Minibinder mutations against an actinomycete isocitrate lyase/phosphoenolpyruvate mutase family protein

The surface covered by the binder included a strand at the target's N terminus, a second strand much later in the chain, and the helices and loops beside them. The target was an isocitrate lyase/phosphoenolpyruvate mutase family protein from Actinomycetes, possibly a single domain of it.

Target sequence: MGCNLEDSDPATGAMIDPAEQADFVAAVRAAADQAGTGLVINARVDTFIHGSGTPGERLAEALDRGGRYLAAGADCVYPIFAGDPEVIGALAKEMGGPINVLFRPGVPAIRDLAALGVARVSFGPGIHRAAQAFTARMLDAIARGDDPFPPA

Starting binder, 72 residues: VIFAALPPGSRRRIQIWHPVRVVYDDDDDDVDIEIYPMETFDVDVDDDDGGVNVDLLSVSLEVTIIFPKRFR

Predicted complex (target, then binder):
Amino acid sequence: MGCNLEDSDPATGAMIDPAEQADFVAAVRAAADQAGTGLVINARVDTFIHGSGTPGERLAEALDRGGRYLAAGADCVYPIFAGDPEVIGALAKEMGGPINVLFRPGVPAIRDLAALGVARVSFGPGIHRAAQAFTARMLDAIARGDDPFPPA
Amino acid sequence: VIFAALPPGSRRRIQIWHPVRVVYDDDDDDVDIEIYPMETFDVDVDDDDGGVNVDLLSVSLEVTIIFPKRFR
């Protein structure tokens, strides 16, 4: 069992104060330990979407936030939308714990992510959407009276 | 448990995932693939009485690749 904890306000997009979010991570860690659940805490860092400043400033803030969340009890840090291989490499080397990268068009190949030191790769809605699109094409073929199954 | 950890007056989007299967686990142990349902919630804790409002936004099937050596 696991969770993603986002560090921005879903209504406004405003970044949550790093210390406040670290306290939340710690509270979740403590509650999970008390319940004996073995909960995996994936602390999502939103600085690449909702942060301010230059790309370098957003990277520095992601490292600061991620370090705080790891110290508070997170198992993994998820700097969403980090896509540049140099940025991903820096995050993997400097975070001080495992990182999760979202795979999407323009992100390095999965083997290259592994070589950069990435611990976890997620796909968001991408695989789910692709499966739905594939199913939709098969349903269209049925509606036409055609064989819905692709060649072997 | 997770939602109760939020302080009064706070609001967060939280995803909860329940790993169901390791789909692709070879002898090498370098790569695991997990498939799991993931629930997305908006959680809002009332300022006044600490009442927790939980809104289930979606359920999706998620795929994740794990590199176990990196995840120590």

The binder's first strand paired with the target's G2 and N4, and its fourth strand and the following loop paired with the target's V121 and A119. Each design added mutations to the best binder so far, called the template. All structures and outcomes were computed, and none was confirmed by experiment.

Design 1. With R12H, predicted binding to the target got worse. In the binder's first strand, R12 had formed a salt bridge with the target's E20, hydrogen-bonded to Q21 and lain against I16. The histidine variant could not be placed with confidence, so its contacts were unknown. Histidine is shorter and mostly uncharged, and probably could not replace that salt bridge. The template kept R12.

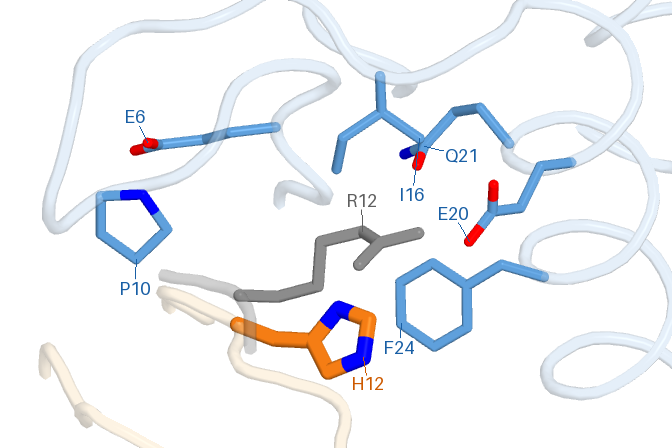
R12H near the target's I16, E20 and Q21, with the old side chain in gray, the new one in orange and target residues in blue. These views use one predicted model apiece and draw its polar contacts as dashes; the text counts only contacts that most of the models share.

Design 2. With T64A installed, the binder was predicted to bind better. Threonine and alanine at this fourth-strand position both rested against the target's R120, so the contacts did not explain the gain. A smaller side chain may have left the arginine more room. This design became the template.

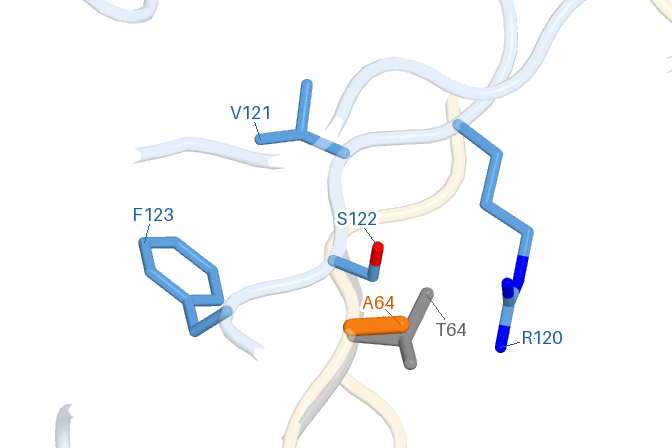
T64A beside the target's R120, V121, S122 and F123.

Design 3. Predicted binding after S60T and F67W was stronger. In the fourth strand, S60 had lacked a stable contact, whereas threonine, with its extra methyl group, met the target's H128. In the following loop, W67 preserved the phenylalanine's contacts with the target's A114 and A119, including the backbone hydrogen bond, and also reached I110, R120 and V121. Either mutation could have been responsible, and both were carried forward.

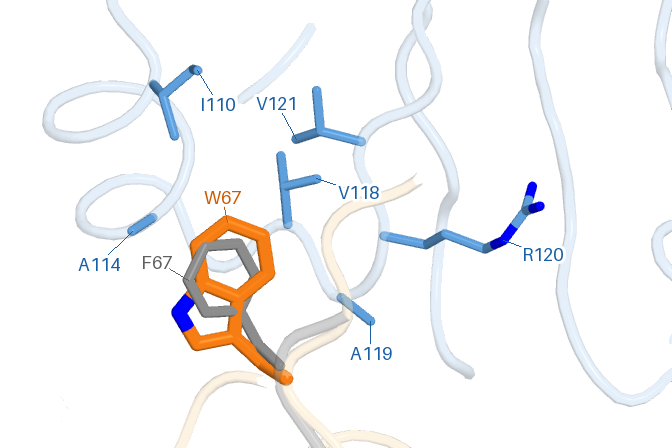
F67W among the target's I110, A114, A119, R120 and V121.

Design 4. Per the model, V1M with W17F probably boosted affinity. The binder's terminal V1 had touched the target's A31, while methionine found no lasting partner. In the first strand, F17 held the backbone bond to the target's G2 and the packing on G2 and C3, but gave up the tryptophan's contacts with V40 and R120. The binder's R13 gained a backbone bond to the target's E6, though its I2 and A5 lost some packing. Better strand pairing may have outweighed the losses. Both mutations entered the template.

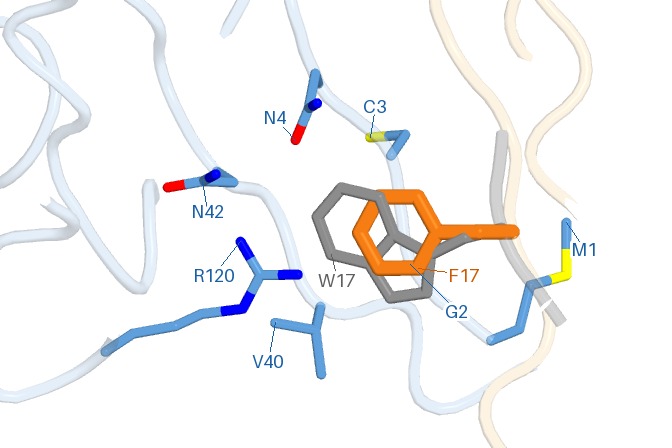
W17F with the target's G2, C3, V40 and R120.

Design 5. Against the template, the I65V variant roughly tied on predicted affinity. Valine, one carbon shorter, retained the fourth strand's backbone bond to the target's V121 and its packing on F123, but no longer reached I110. That contact appeared dispensable. The template kept I65.

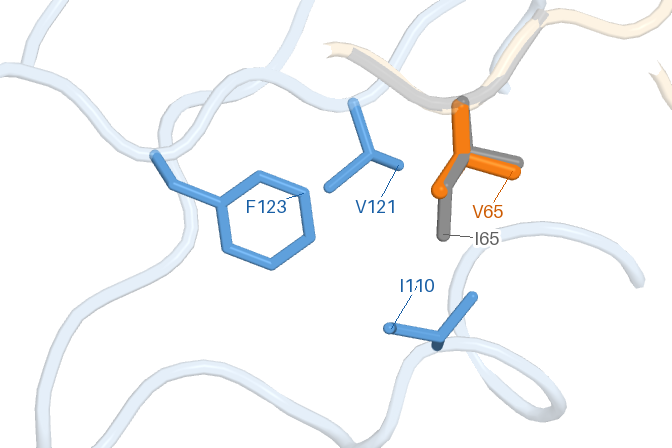
I65V facing the target's I110, V121 and F123.

Design 6. I2V and I14Y, when placed in the template, shifted predicted binding unfavorably. In the N-terminal loop, binder residue 2 moved from the target's V28 to A32 and L39. In the first strand, Y14 touched the target's L5 and F24 as isoleucine had, but the binder's R13 and Q15 lost their hydrogen bonds to the target's E6. A bulky ring in this nonpolar site may have disturbed the strand, although the valine could also have contributed. Neither was kept.

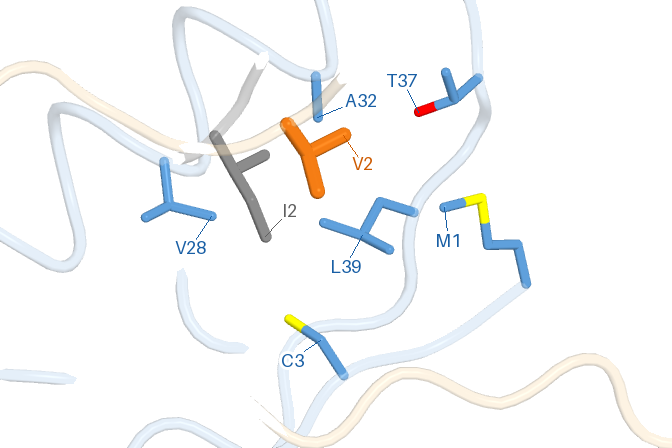
I2V near the target's V28, A32 and L39.

Design 7. As for L61F, predicted binding stayed about where it was. This fourth-strand residue hydrogen-bonded to the target's H128 through its backbone, which either side chain allowed, and the ring added no contact. The template kept L61.

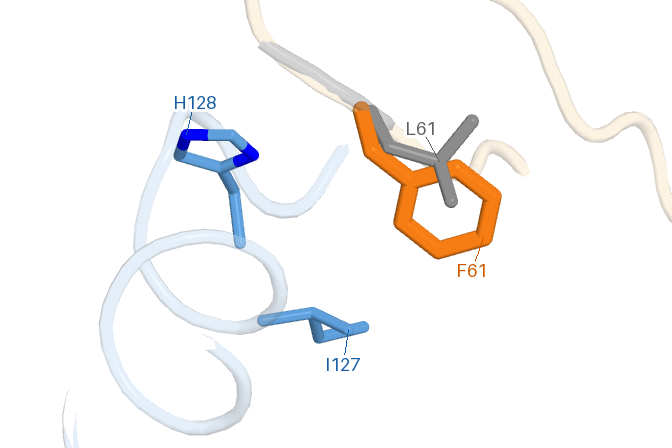
L61F beside the target's I127 and H128.

Design 8. With I14W and T60R installed, the binder was predicted to be far inferior. W14 added the target's V28 to its contacts with L5 and F24, and R60 added P125 to its contact with H128, while the binder's R11 lost its packing on the target's D9. The extra contacts may have reflected crowding. This agreed with design 6 in suggesting that large rings fitted poorly at position 14, but the arginine's share was unknown. Both were dropped.

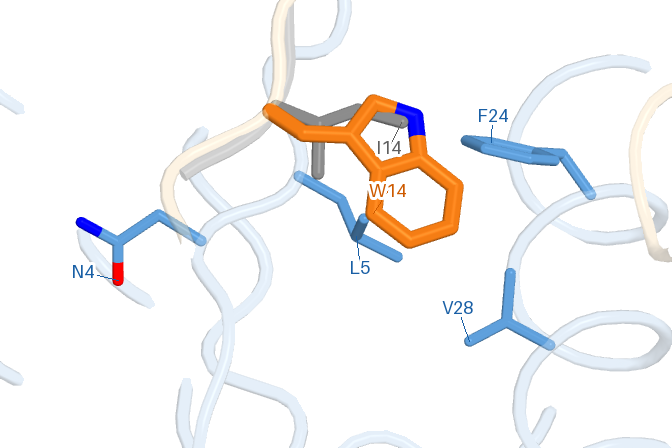
I14W against the target's L5, F24 and V28.

Design 9. Predicted binding after H18R and I65V was about the same. In the first strand, H18 had rested on the target's M1, which arginine only grazed. V65 again lost the target's I110 while holding V121 and F123. Since I65V alone had been neutral, the histidine's contact also seemed to matter little. The template was unchanged.

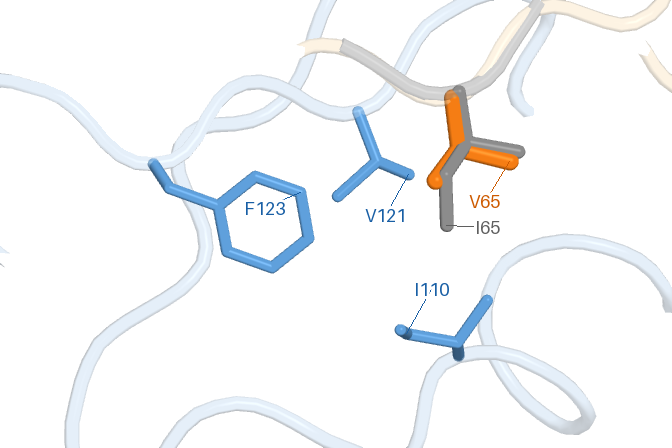
I65V with the target's I110, V121 and F123.

Design 10. Per the model, D27P probably left affinity much as it was. Neither residue at this binder loop position made a persistent contact with the target, which may be why removing a charge and restricting the backbone had so little effect. The template kept D27.

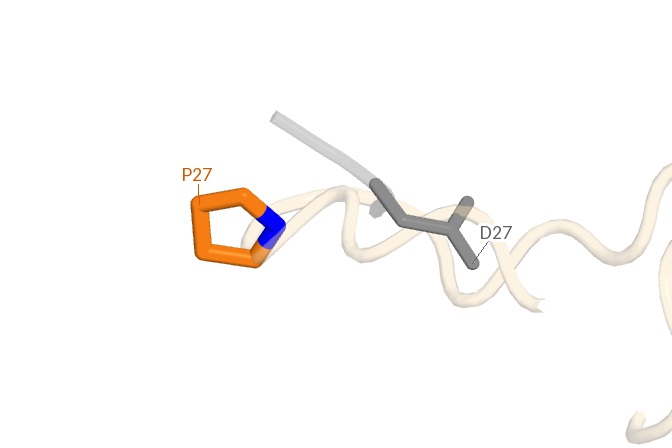
D27P, with the old binder laid onto the new pose and no target residue near enough to draw.

Design 11. Against the template, the W67Y variant roughly tied on predicted affinity. Tyrosine maintained the loop's backbone bond to the target's A119 and its packing on A114 and A119, but lost I110, R120 and V121. The tryptophan's wider reach therefore seemed unnecessary, a reason not to credit it alone for design 3. The template kept W67.

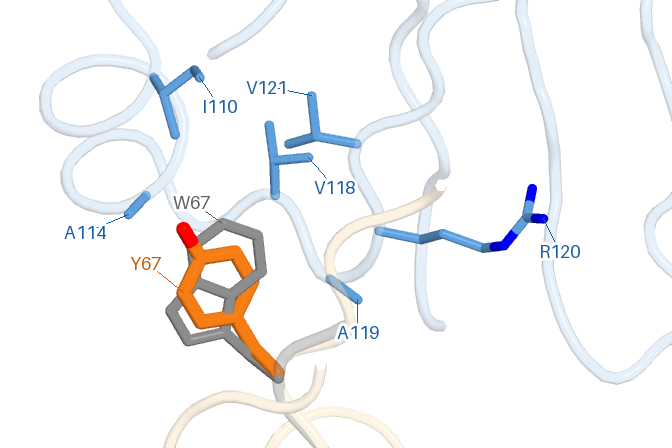
W67Y among the target's I110, A114, A119, R120 and V121.

Design 12. F17Y, D42N and F71Y, when placed in the template, left predicted binding about where it was. Y17 retained the target's G2 and C3 and added packing and a hydrogen bond with N4. In the third strand, N42 lay on the target's P10 as aspartate had, and in the C-terminal loop Y71 still met C76, P98 and A119. The new bond brought no net gain, perhaps because polar groups must shed water to pair. None was kept.

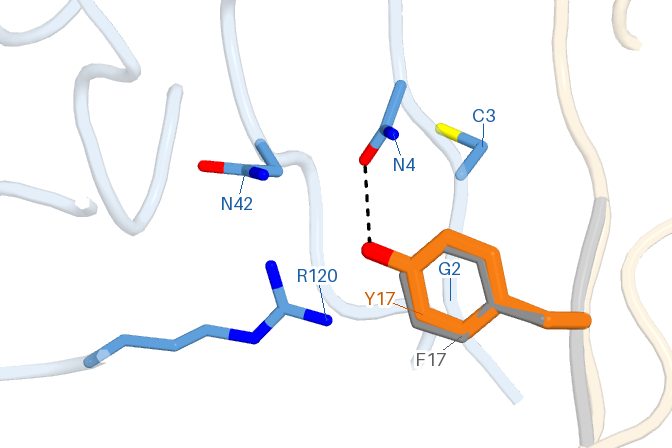
F17Y next to the target's G2, C3 and N4.

Design 13. When it came to I2W, predicted binding hardly moved. Tryptophan touched the target's M1 instead of V28, and the binder's A5 lost its contact with the target's A27. The N-terminal loop seemed able to trade one nonpolar contact for another. The template kept I2.

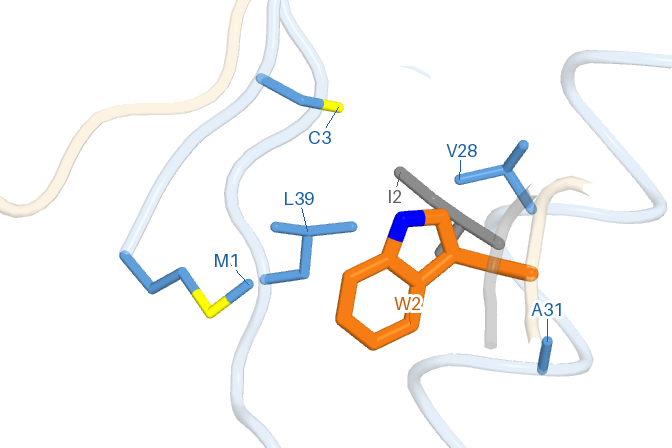
I2W near the target's M1 and V28.

Design 14. With R12T, R13S and V63N installed, the binder was predicted to bind far worse. T12 touched only the target's F24, losing I16, the E20 salt bridge and the Q21 hydrogen bond. S13 held the target's P10 but lost E6, and the binder's R11 lost its salt bridge to the target's D9. In the fourth strand, polar N63 stayed on the target's I127 and gained a backbone bond to F123, but no longer packed against it. Removing two arginines from an acidic patch was a plausible cause, though not separable from V63N. All three were dropped.

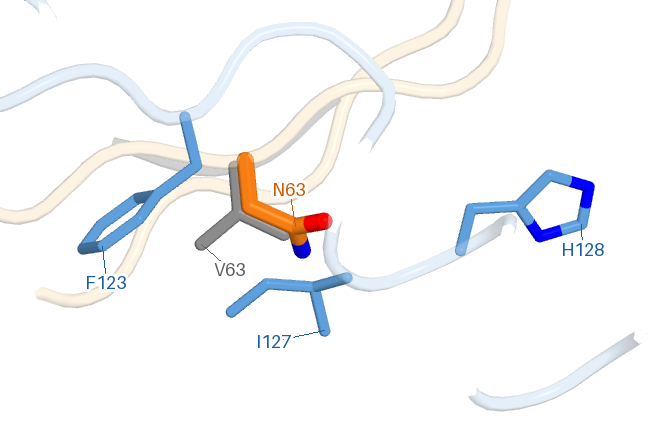
V63N beside the target's F123, I127 and H128.

Design 15. Predicted binding after R12E and A64K was far weaker. E12 still met the target's Q21 and F24, but lost I16 and, being negative, could not form the salt bridge with E20. K64 placed a positive charge close to the target's R120. The binder's N-terminal loop also shifted its contacts. Charge mismatch at either site, or both, probably accounted for the drop. Neither was kept.

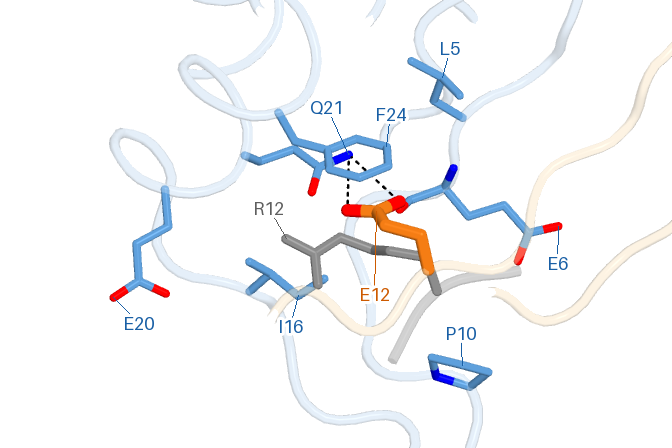
R12E near the target's I16, E20, Q21 and F24.

Design 16. Per the model, L6V, I35L and D55R together probably boosted affinity. In the N-terminal loop, V6 sat on the target's F24 as leucine had, while the binder's I2 regained the target's C3 and its A5 regained V28. The smaller residue may have let the loop settle closer. Positions 35 and 55, in the third and fourth strands, had no stable target contact before or after, so any effect of theirs was not evident from contacts. All three were carried forward.

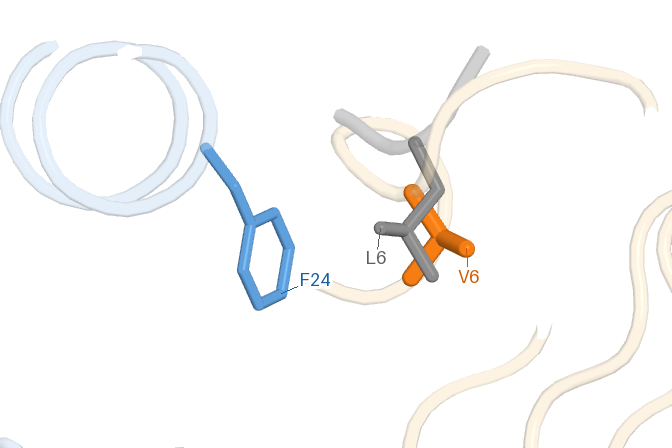
L6V against the target's F24.

Design 16 was the best overall, with a confidently modelled interface and predicted binding far stronger than at the start. It carried V1M, L6V, W17F, I35L, D55R, S60T, T64A and F67W.

Final binder: MIFAAVPPGSRRRIQIFHPVRVVYDDDDDDVDIELYPMETFDVDVDDDDGGVNVRLLSVTLEVAIIWPKRFR

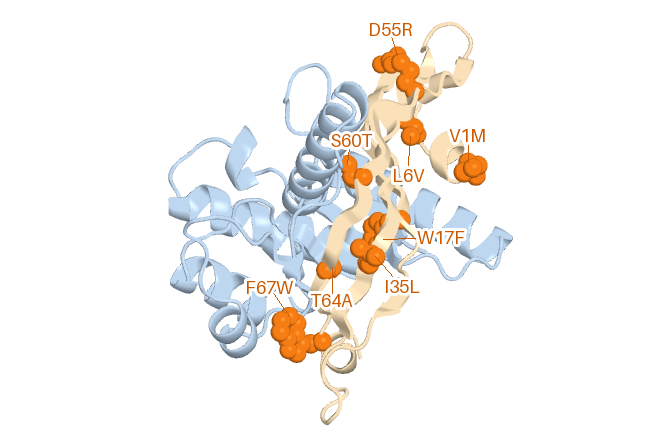
The final complex, with the target in pale blue, the binder in pale orange and side chains that differ from the start as orange spheres.

Overall, the predictions favored a binder that paired with both target strands, through the backbones of binder residues 15 and 17 on one side and 63, 65 and 67 on the other. Arginines at 11 to 13 suited the acidic patch formed by the target's E6, D9 and E20, with the clearest evidence for R12. Alanine was preferred to threonine at 64, beside the target's R120. The best design also had modest nonpolar side chains at 6 and 14 against the target's F24, valine at 63 against F123 and I127, threonine at 60 against H128, and aromatic rings at 17, 67 and 71. Positions 2, 61, 65 and 67 tolerated the other nonpolar or aromatic residues tried singly there.

The predictions argued chiefly against replacing R12. Large rings at 14, arginine at 60, serine at 13, asparagine at 63 and lysine at 64 also looked worth avoiding, although each was tried only alongside other mutations.